# Designing a nanobody against a Mobiluncus mulieris helix-turn-helix protein

The target was a DNA-binding helix-turn-helix protein from Mobiluncus mulieris. The nanobody's site spanned several helices and two connecting loops, mixing hydrophobic patches with charged side chains and exposed backbone.

Target sequence: MSNAIAVRRVRLADMARKPREIRELDKALSAILKAIWIKSGLLQKDLGDEIGVSQDRISTVLRGLSPIGVGEADALCQALGLDLLPVLAAAEWMVYGQPPEGFTRQEQIDVAALFEAAARYRD

Starting nanobody: EVQLVESGGGLVQTGDSLRLSCAASGSTEEPSLMAWFRQAPGKQRELVARVNNYGSILYADFAKVRFTISRDTAKQTVYLQMSSLRPEDTAVYYCAVIVRYERYWGQGTQVTVSS

Here is the predicted structure of the unmutated complex.
């Protein structure tokens, strides 16, 4: 038996047990949501009650310590008066360093305003 | 730029009602959030109620029963109907809005509730 087979099986088991990583897009999304949440003046408890999650979940997500689900992000956006698509576009801009393609002029203006509002909270 | 004008405050007695108004002007864009905050002497400013551009309403726990927030989208005006006022409701009440992801505050209107 070659060691290559045993090494491959050990590596697969190790990868299957790894905790979920927080990717750069997750962090950027959290930074944008946090920036708008701070400006809103809302309590995290009240946001949690509105969207059906705990205050601890809101805190963890806004601090960038846990990935946010797409449905959860949409609910939080609505509570903050945001549209999900521009928020996601601004998050991608923060990660990849370039404005999104395929947006209308008005959509690009909206995304740029979100990007600028959130720039303080990156990393 | 965006200007906020609050009105409707005053001196009232316990059990009275008041209606606060806040009109936003100086911008062609609708606010994404309109809210009332209050600050009593020696305390931190706290949310009373918020309405967003989806029409969703959020109240602080102390406000849920006695206060009602509403908005007139055509006039860019938000209202706070306060009923059954108590001395602990004595505070400066501030209107706040978010327009293009920036927050704007009114100058505040005093509400004083006597025993």
């Amino acid at each position: 038996m070659s060691n290559a087979i045993a090494v491959r099986r050990v590596r697969l088991a190790d990868m299957a047990r790894k905790p979920r990583e927080i990717r750069e897009l997750d962090k950027a999304l959290s930074a944008i949501l946090k920036a708008i949440w701070i400006k809103s003046g809302l309590l995290q408890k009240d946001l949690g009650d509105e969207i059906g999650v705990s205050q601890d979940r809101i805190s963890t997500v806004l601090r960038g310590l846990s990935p946010i689900g797409v449905g959860e992000a949409d609910a939080l956006c609505q509570a903050l008066g945001l549209d999900l698509l521009p928020v996601l576009a601004a998050a991608e801009w923060m990660v990849y360093g370039q404005p999104p393609e395929g947006f209308t002029r008005q959509e690009q203006i909206d995304v740029a305003a979100l990007f600028e509002a959130a720039a303080r909270y990156r990393d | 730029e965006v200007q906020l004008v609050e009105s409707g405050g005053g001196l009232v007695q316990t059990g009275d009602s008041l209606r606060l108004s806040c009109a936003a002007s100086g911008s062609t864009e609708e606010p994404s959030l309109m809210a009332w905050f209050r600050q009593a002497p020696g305390k931190q400013r706290e949310l009373v109620a918020r309405v967003n551009n989806y029409g969703s309403i959020l109240y602080a726990d102390f406000a849920k029963v006695r206060f009602t927030i509403s908005r007139d989208t055509a006039k860019q005006t938000v209202y706070l109907q306060m009923s059954s006022l108590r001395p602990e409701d004595t505070a400066v009440y501030y209107c706040a809005v978010i327009v293009r992801y920036e927050r704007y505050w009114g100058q505040g209107t005093q509400v004083t509730v006597s025993s």

All structures and binding outcomes here came from a prediction model and were not measured. Residues are numbered sequentially along each chain, without an antibody numbering scheme.

At the start, the binder's CDR2 covered target E50 and the stretch from Q78 to D83, while CDR3 reached target K39, D110 and a hydrophobic patch nearby. Framework residues F37 and L47 rested on target G41 and L42. Each design made swaps in the best design so far.

## The CDR2 and CDR3 faces

The first design swapped S to A at position 56, I to L at 98 and R to P at 103, and was predicted to bind far more weakly. No reliable pose emerged. Binder S56 had hydrogen-bonded to target E50, and binder R103 to the backbone of target K39 and S40. Alanine and proline cannot donate those bonds, which may explain the loss.

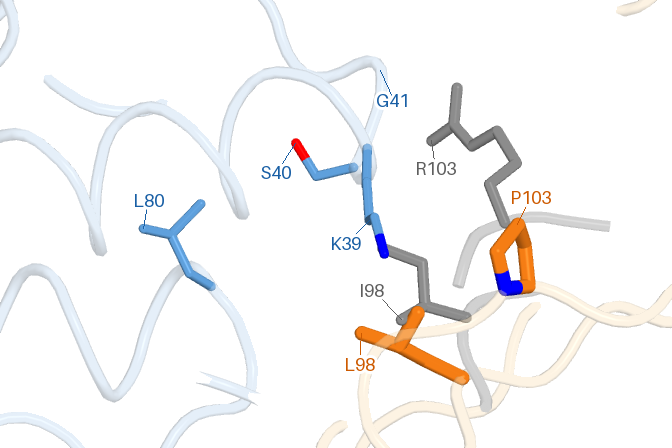
R to P at 103 and I to L at 98 near target K39 and S40, with old side chains gray, new ones orange and target residues blue. In every panel, a dashed line is a polar contact in that particular model; the discussion ignores those that don't recur across predictions.

Swapping S to N at position 32, R to I at 50 and Y to D at 54 gave a large predicted loss, with no dependable placement. Binder R50 had formed a salt bridge with target E50, which isoleucine cannot make. Binder Y54 had hydrogen-bonded to target D83, which aspartate might repel. Neither effect could be separated from the swap at 32, beside target G81.

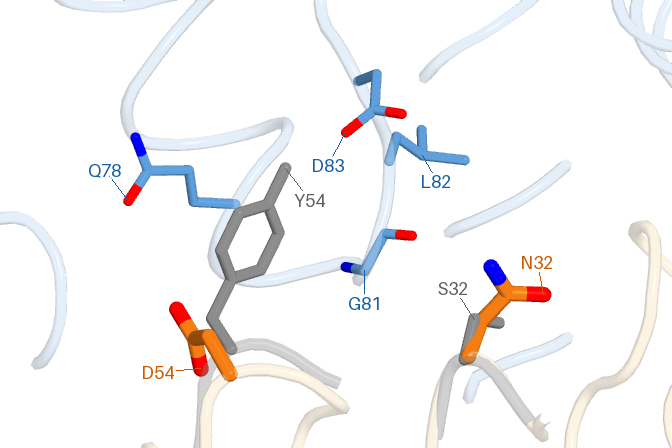
Y to D at 54 and S to N at 32, laid onto the earlier pose near target Q78, G81 and D83.

With I to L at position 98 alone, predicted affinity was about unchanged. Isoleucine had lain against target K39 and S40, and leucine kept the K39 contact. The swap was not retained, but its tolerance suggested that the first design had suffered from its other changes.

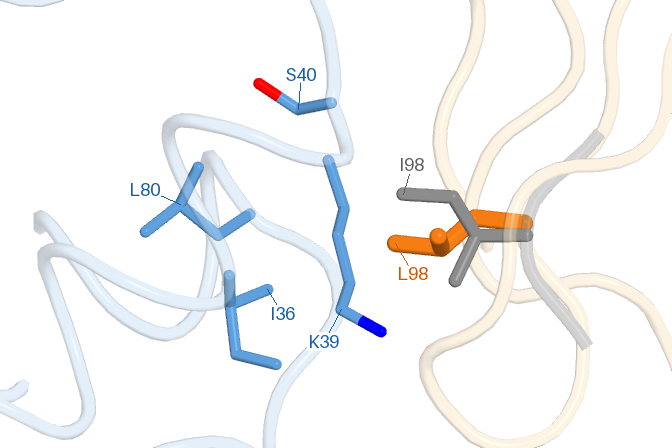
I to L at 98 beside target K39 and S40.

Predicted affinity fell sharply with Y to V at position 54 and L to F at 58, and the pose became uncertain. Valine lacks the ring that had covered target Q78 and G81. Phenylalanine may also have been too bulky where leucine had met target D46 and E50.

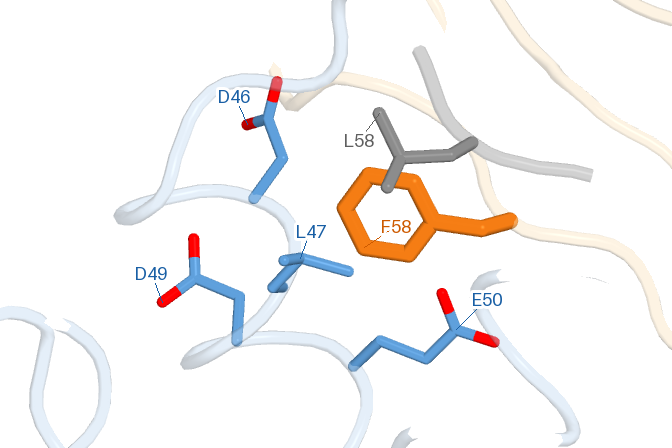
L to F at 58 beside target D46 and E50.

The single swap N to H at position 53 was expected to hurt greatly. Asparagine had sat against target G81, where the absence of a side chain allows a close approach. A ring may not have fitted there, though no trustworthy pose was available to confirm it.

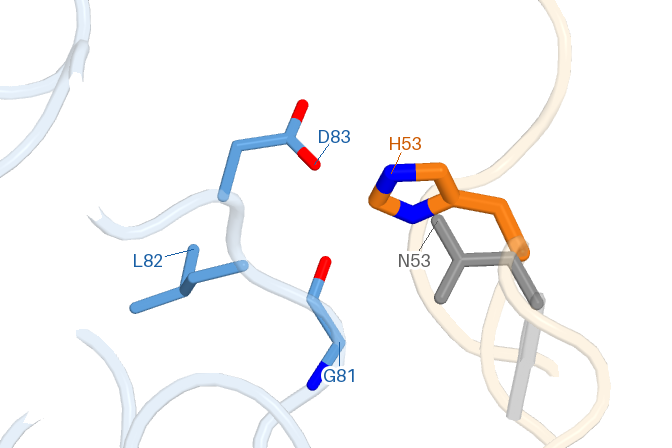
N to H at 53 near target G81, L82 and D83.

For R to Y at position 50, N to H at 53 and R to T at 103, the predicted effect was strongly negative, with no settled pose. Histidine at 53 had been enough for such a loss alone. This design also gave up the charge paired with target E50 and the long side chain that had reached target K39 and S40.

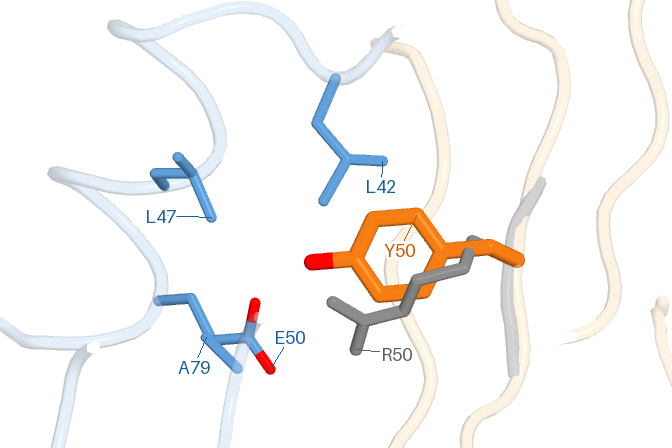
R to Y at 50, overlaid on the earlier pose near target L42, E50 and A79.

A design with S to T at position 32, R to N at 50 and R to Q at 103 was predicted to bind much more weakly and could not be placed reliably. Amides can hydrogen-bond, but lack arginine's charge and reach, so the links to target E50, A79, K39 and S40 may have suffered. The starting nanobody remained the best design so far.

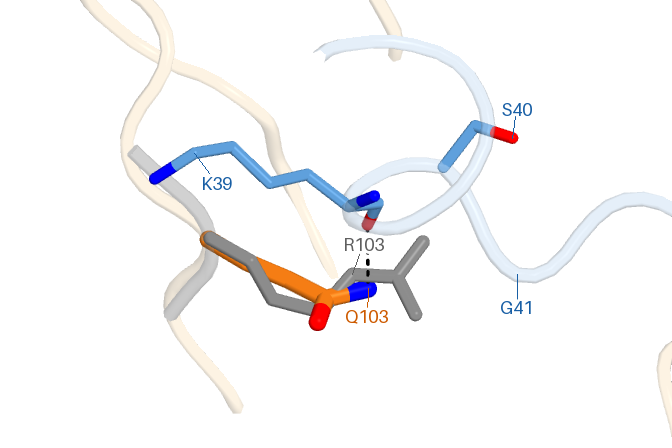
R to Q at 103 beside target K39, S40 and G41.

## Around target S40, E50 and Q78

Combining Y to H at position 54, I to L at 57 and I to L at 98 brought a predicted gain, and all three were carried forward. Histidine kept tyrosine's contacts with target Q78, G81 and the L82 backbone, but lost the bond to D83. Binder L57 only grazed target E50, and binder L98 met target K39. Binder N52 gained a bond to the target's A79 backbone and contact with G81, from which binder S32 eased away. The smaller ring may have let CDR2 settle differently, but its contribution was not isolated.

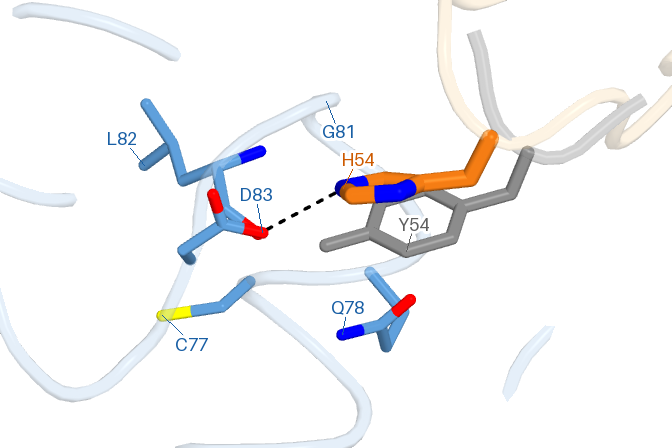
Y to H at 54 among target Q78, G81, L82 and D83.

After L to M at position 33, predicted affinity rose, and the swap was kept. Both side chains rested on target S40. Elsewhere, binder L58 gained contact with target E50, while binder Y101 lost its backbone bond to target K39. Flexible methionine may have fitted more easily, but the contacts did not clearly explain the gain.

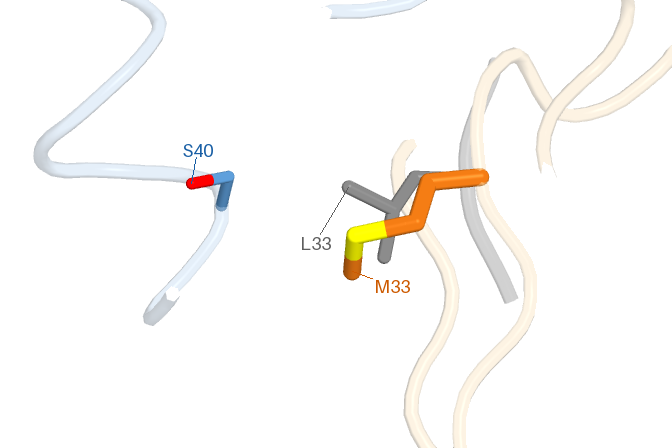
L to M at 33 beside target S40.

Swapping L to A at position 58 was expected to hurt and was dropped. Leucine had spanned target L42, D46 and E50, whereas alanine scarcely reached E50. Binder H54 and Y101 picked up hydrogen bonds to target D83 and K39, but these apparently did not offset the lost packing.

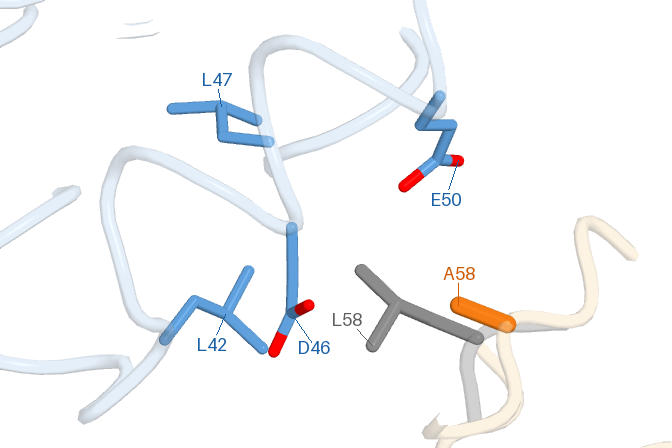
L to A at 58 near target L42, D46 and E50.

The design with T to S at position 28 and S to M at 56 was predicted to bind more tightly and became the best design so far. At 56, a hydrogen bond to target E50 gave way to broader contact with E50, Q78 and A79. Even polar residues offer carbon surfaces for methionine to cover. Position 28 had no lasting target contact either way, so methionine was the likelier contributor, although it was never tested alone.

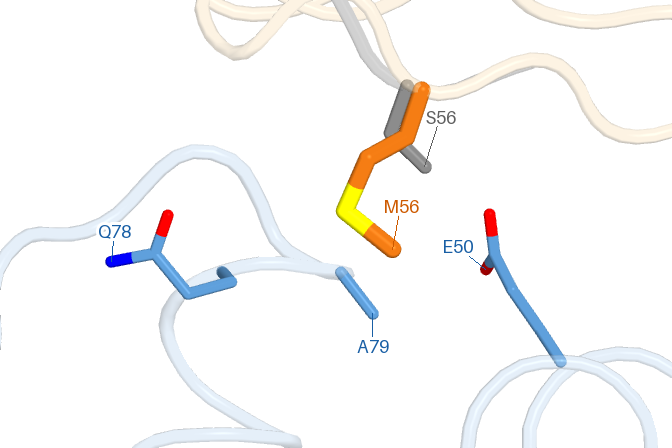
S to M at 56 against target E50, Q78 and A79.

## The helix carrying target D110 and L114

Swapping E to F at position 29, N to T at 52 and Y to F at 101 produced a predicted loss. Binder F29 gained contact with target Q106 and I109, and binder F101 still occupied the patch of target I36, L82, A113 and L114. Threonine at 52 touched target G81 but lacked asparagine's bonds to the Q78 and A79 backbone. Those bonds may have mattered more than the added packing, though the other swaps could have contributed.

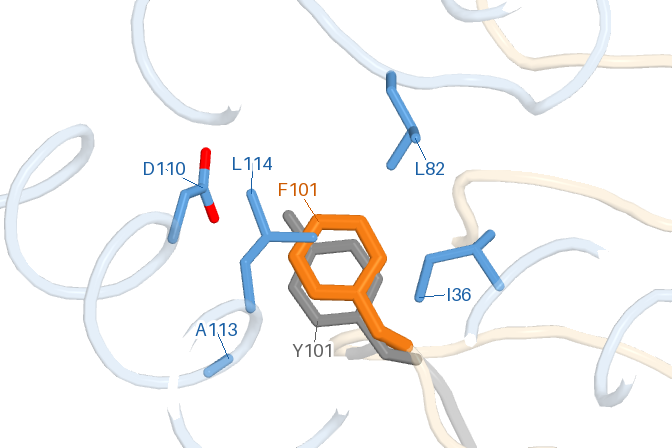
Y to F at 101 among target I36, L82, A113 and L114.

Together, L to I at position 57 and R to H at 100 had a neutral predicted effect and were not kept. Either side chain at 57 only brushed target E50. Histidine lost the salt bridge to target D110 and made only glancing contact with A113, suggesting that this bridge was dispensable.

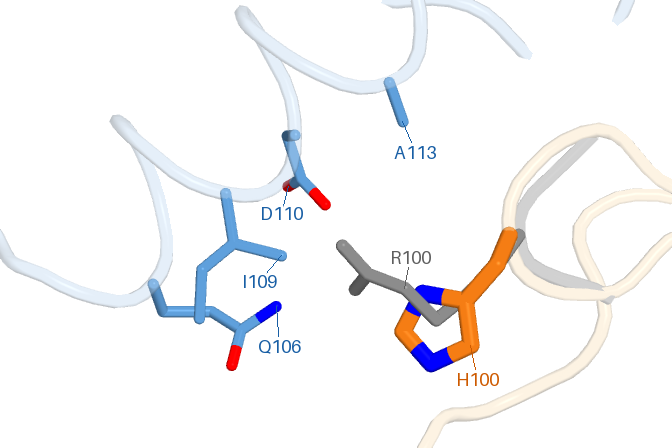
R to H at 100 near target D110 and A113.

With N to V at position 52, R to L at 100 and Y to L at 101, predicted affinity fell steeply, leaving no credible pose. Valine's side chain cannot bond to the target backbone, and leucine at 101 may have filled the hydrophobic patch poorly. Both seemed likelier causes than losing the bridge to target D110.

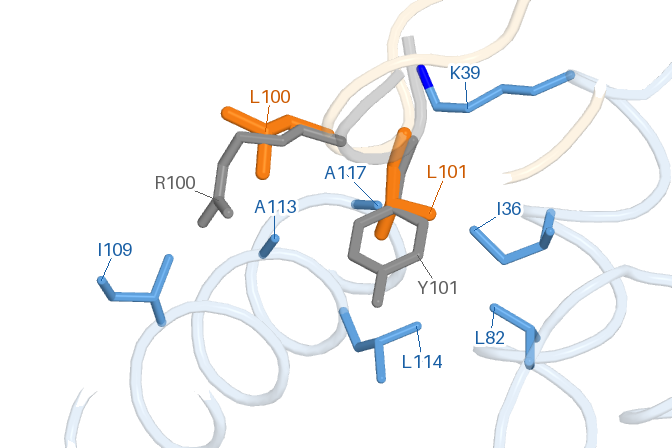
Y to L at 101 and R to L at 100 near target I36, L82, A113 and L114.

The pair L to K at position 98 and Y to F at 101 gave a large predicted loss and an unresolved binding position. Lysine put a positive charge where leucine had lain against target K39, so repulsion was plausible. Phenylalanine at 101 had held the patch in an earlier design, but a cost from the missing hydroxyl could not be excluded.

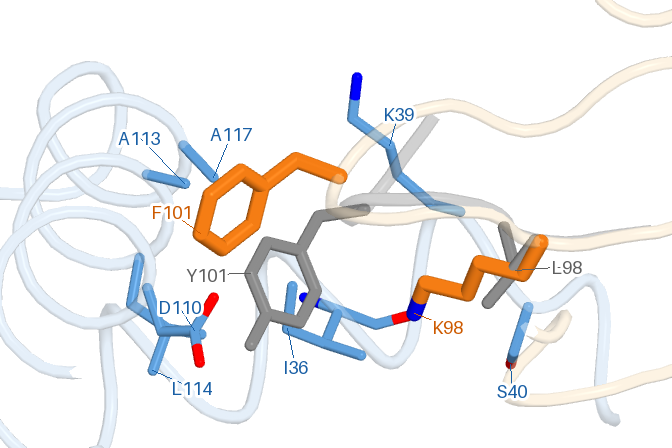
Y to F at 101 and L to K at 98, placed on the earlier pose near target I36, K39, S40 and L114.

## CDR1 beside target G81

Swapping S to G at position 32 left predicted binding about the same and was not adopted. Both residues only skimmed target G81, so the serine side chain probably added little.

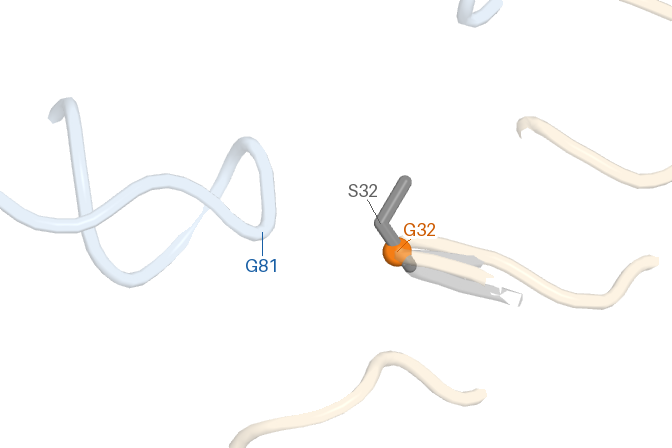
S to G at 32 beside target G81.

## The whole interface

The best design overall carried S28, M33, H54, M56, L57 and L98. It had a confidently modelled interface and was predicted to bind far more tightly than the starting nanobody.

Final sequence: EVQLVESGGGLVQTGDSLRLSCAASGSSEEPSMMAWFRQAPGKQRELVARVNNHGMLLYADFAKVRFTISRDTAKQTVYLQMSSLRPEDTAVYYCAVLVRYERYWGQGTQVTVSS

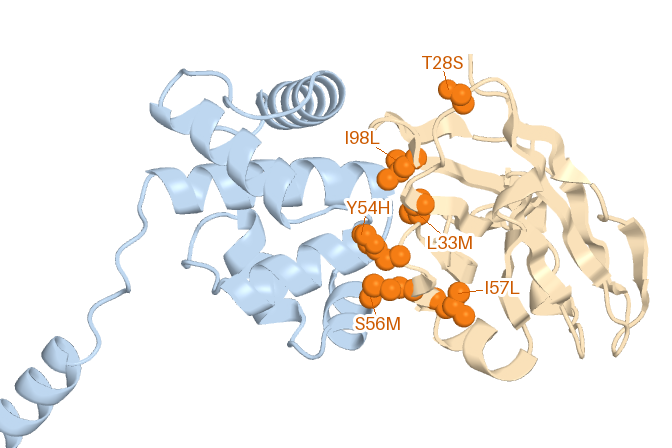
The final complex, with the target pale blue, the binder pale orange and side chains that differ from the start as orange spheres.

The predictions favored a CDR2 fitted closely to the target's backbone: asparagines at binder positions 52 and 53, and a hydrogen-bonding ring at 54, along target Q78 to L82. Around target E50, they favored arginine at binder position 50 and medium-sized nonpolar side chains, methionine at 56 and leucine at 58. Near target K39 and S40, they favored binder M33, an aliphatic residue at 98 and arginine at 103, with Y101 on the target's hydrophobic patch. Binder F37, L47 and E102 also made contacts but were never varied.

Glycine at 32 and histidine at 100 appeared tolerable. The clearest swaps to avoid were histidine at 53 and alanine at 58. On the less direct evidence of combined swaps, the predictions also disfavored replacing binder R50, N52, Y101 or R103, putting aspartate or valine at 54, and placing lysine at 98 beside target K39.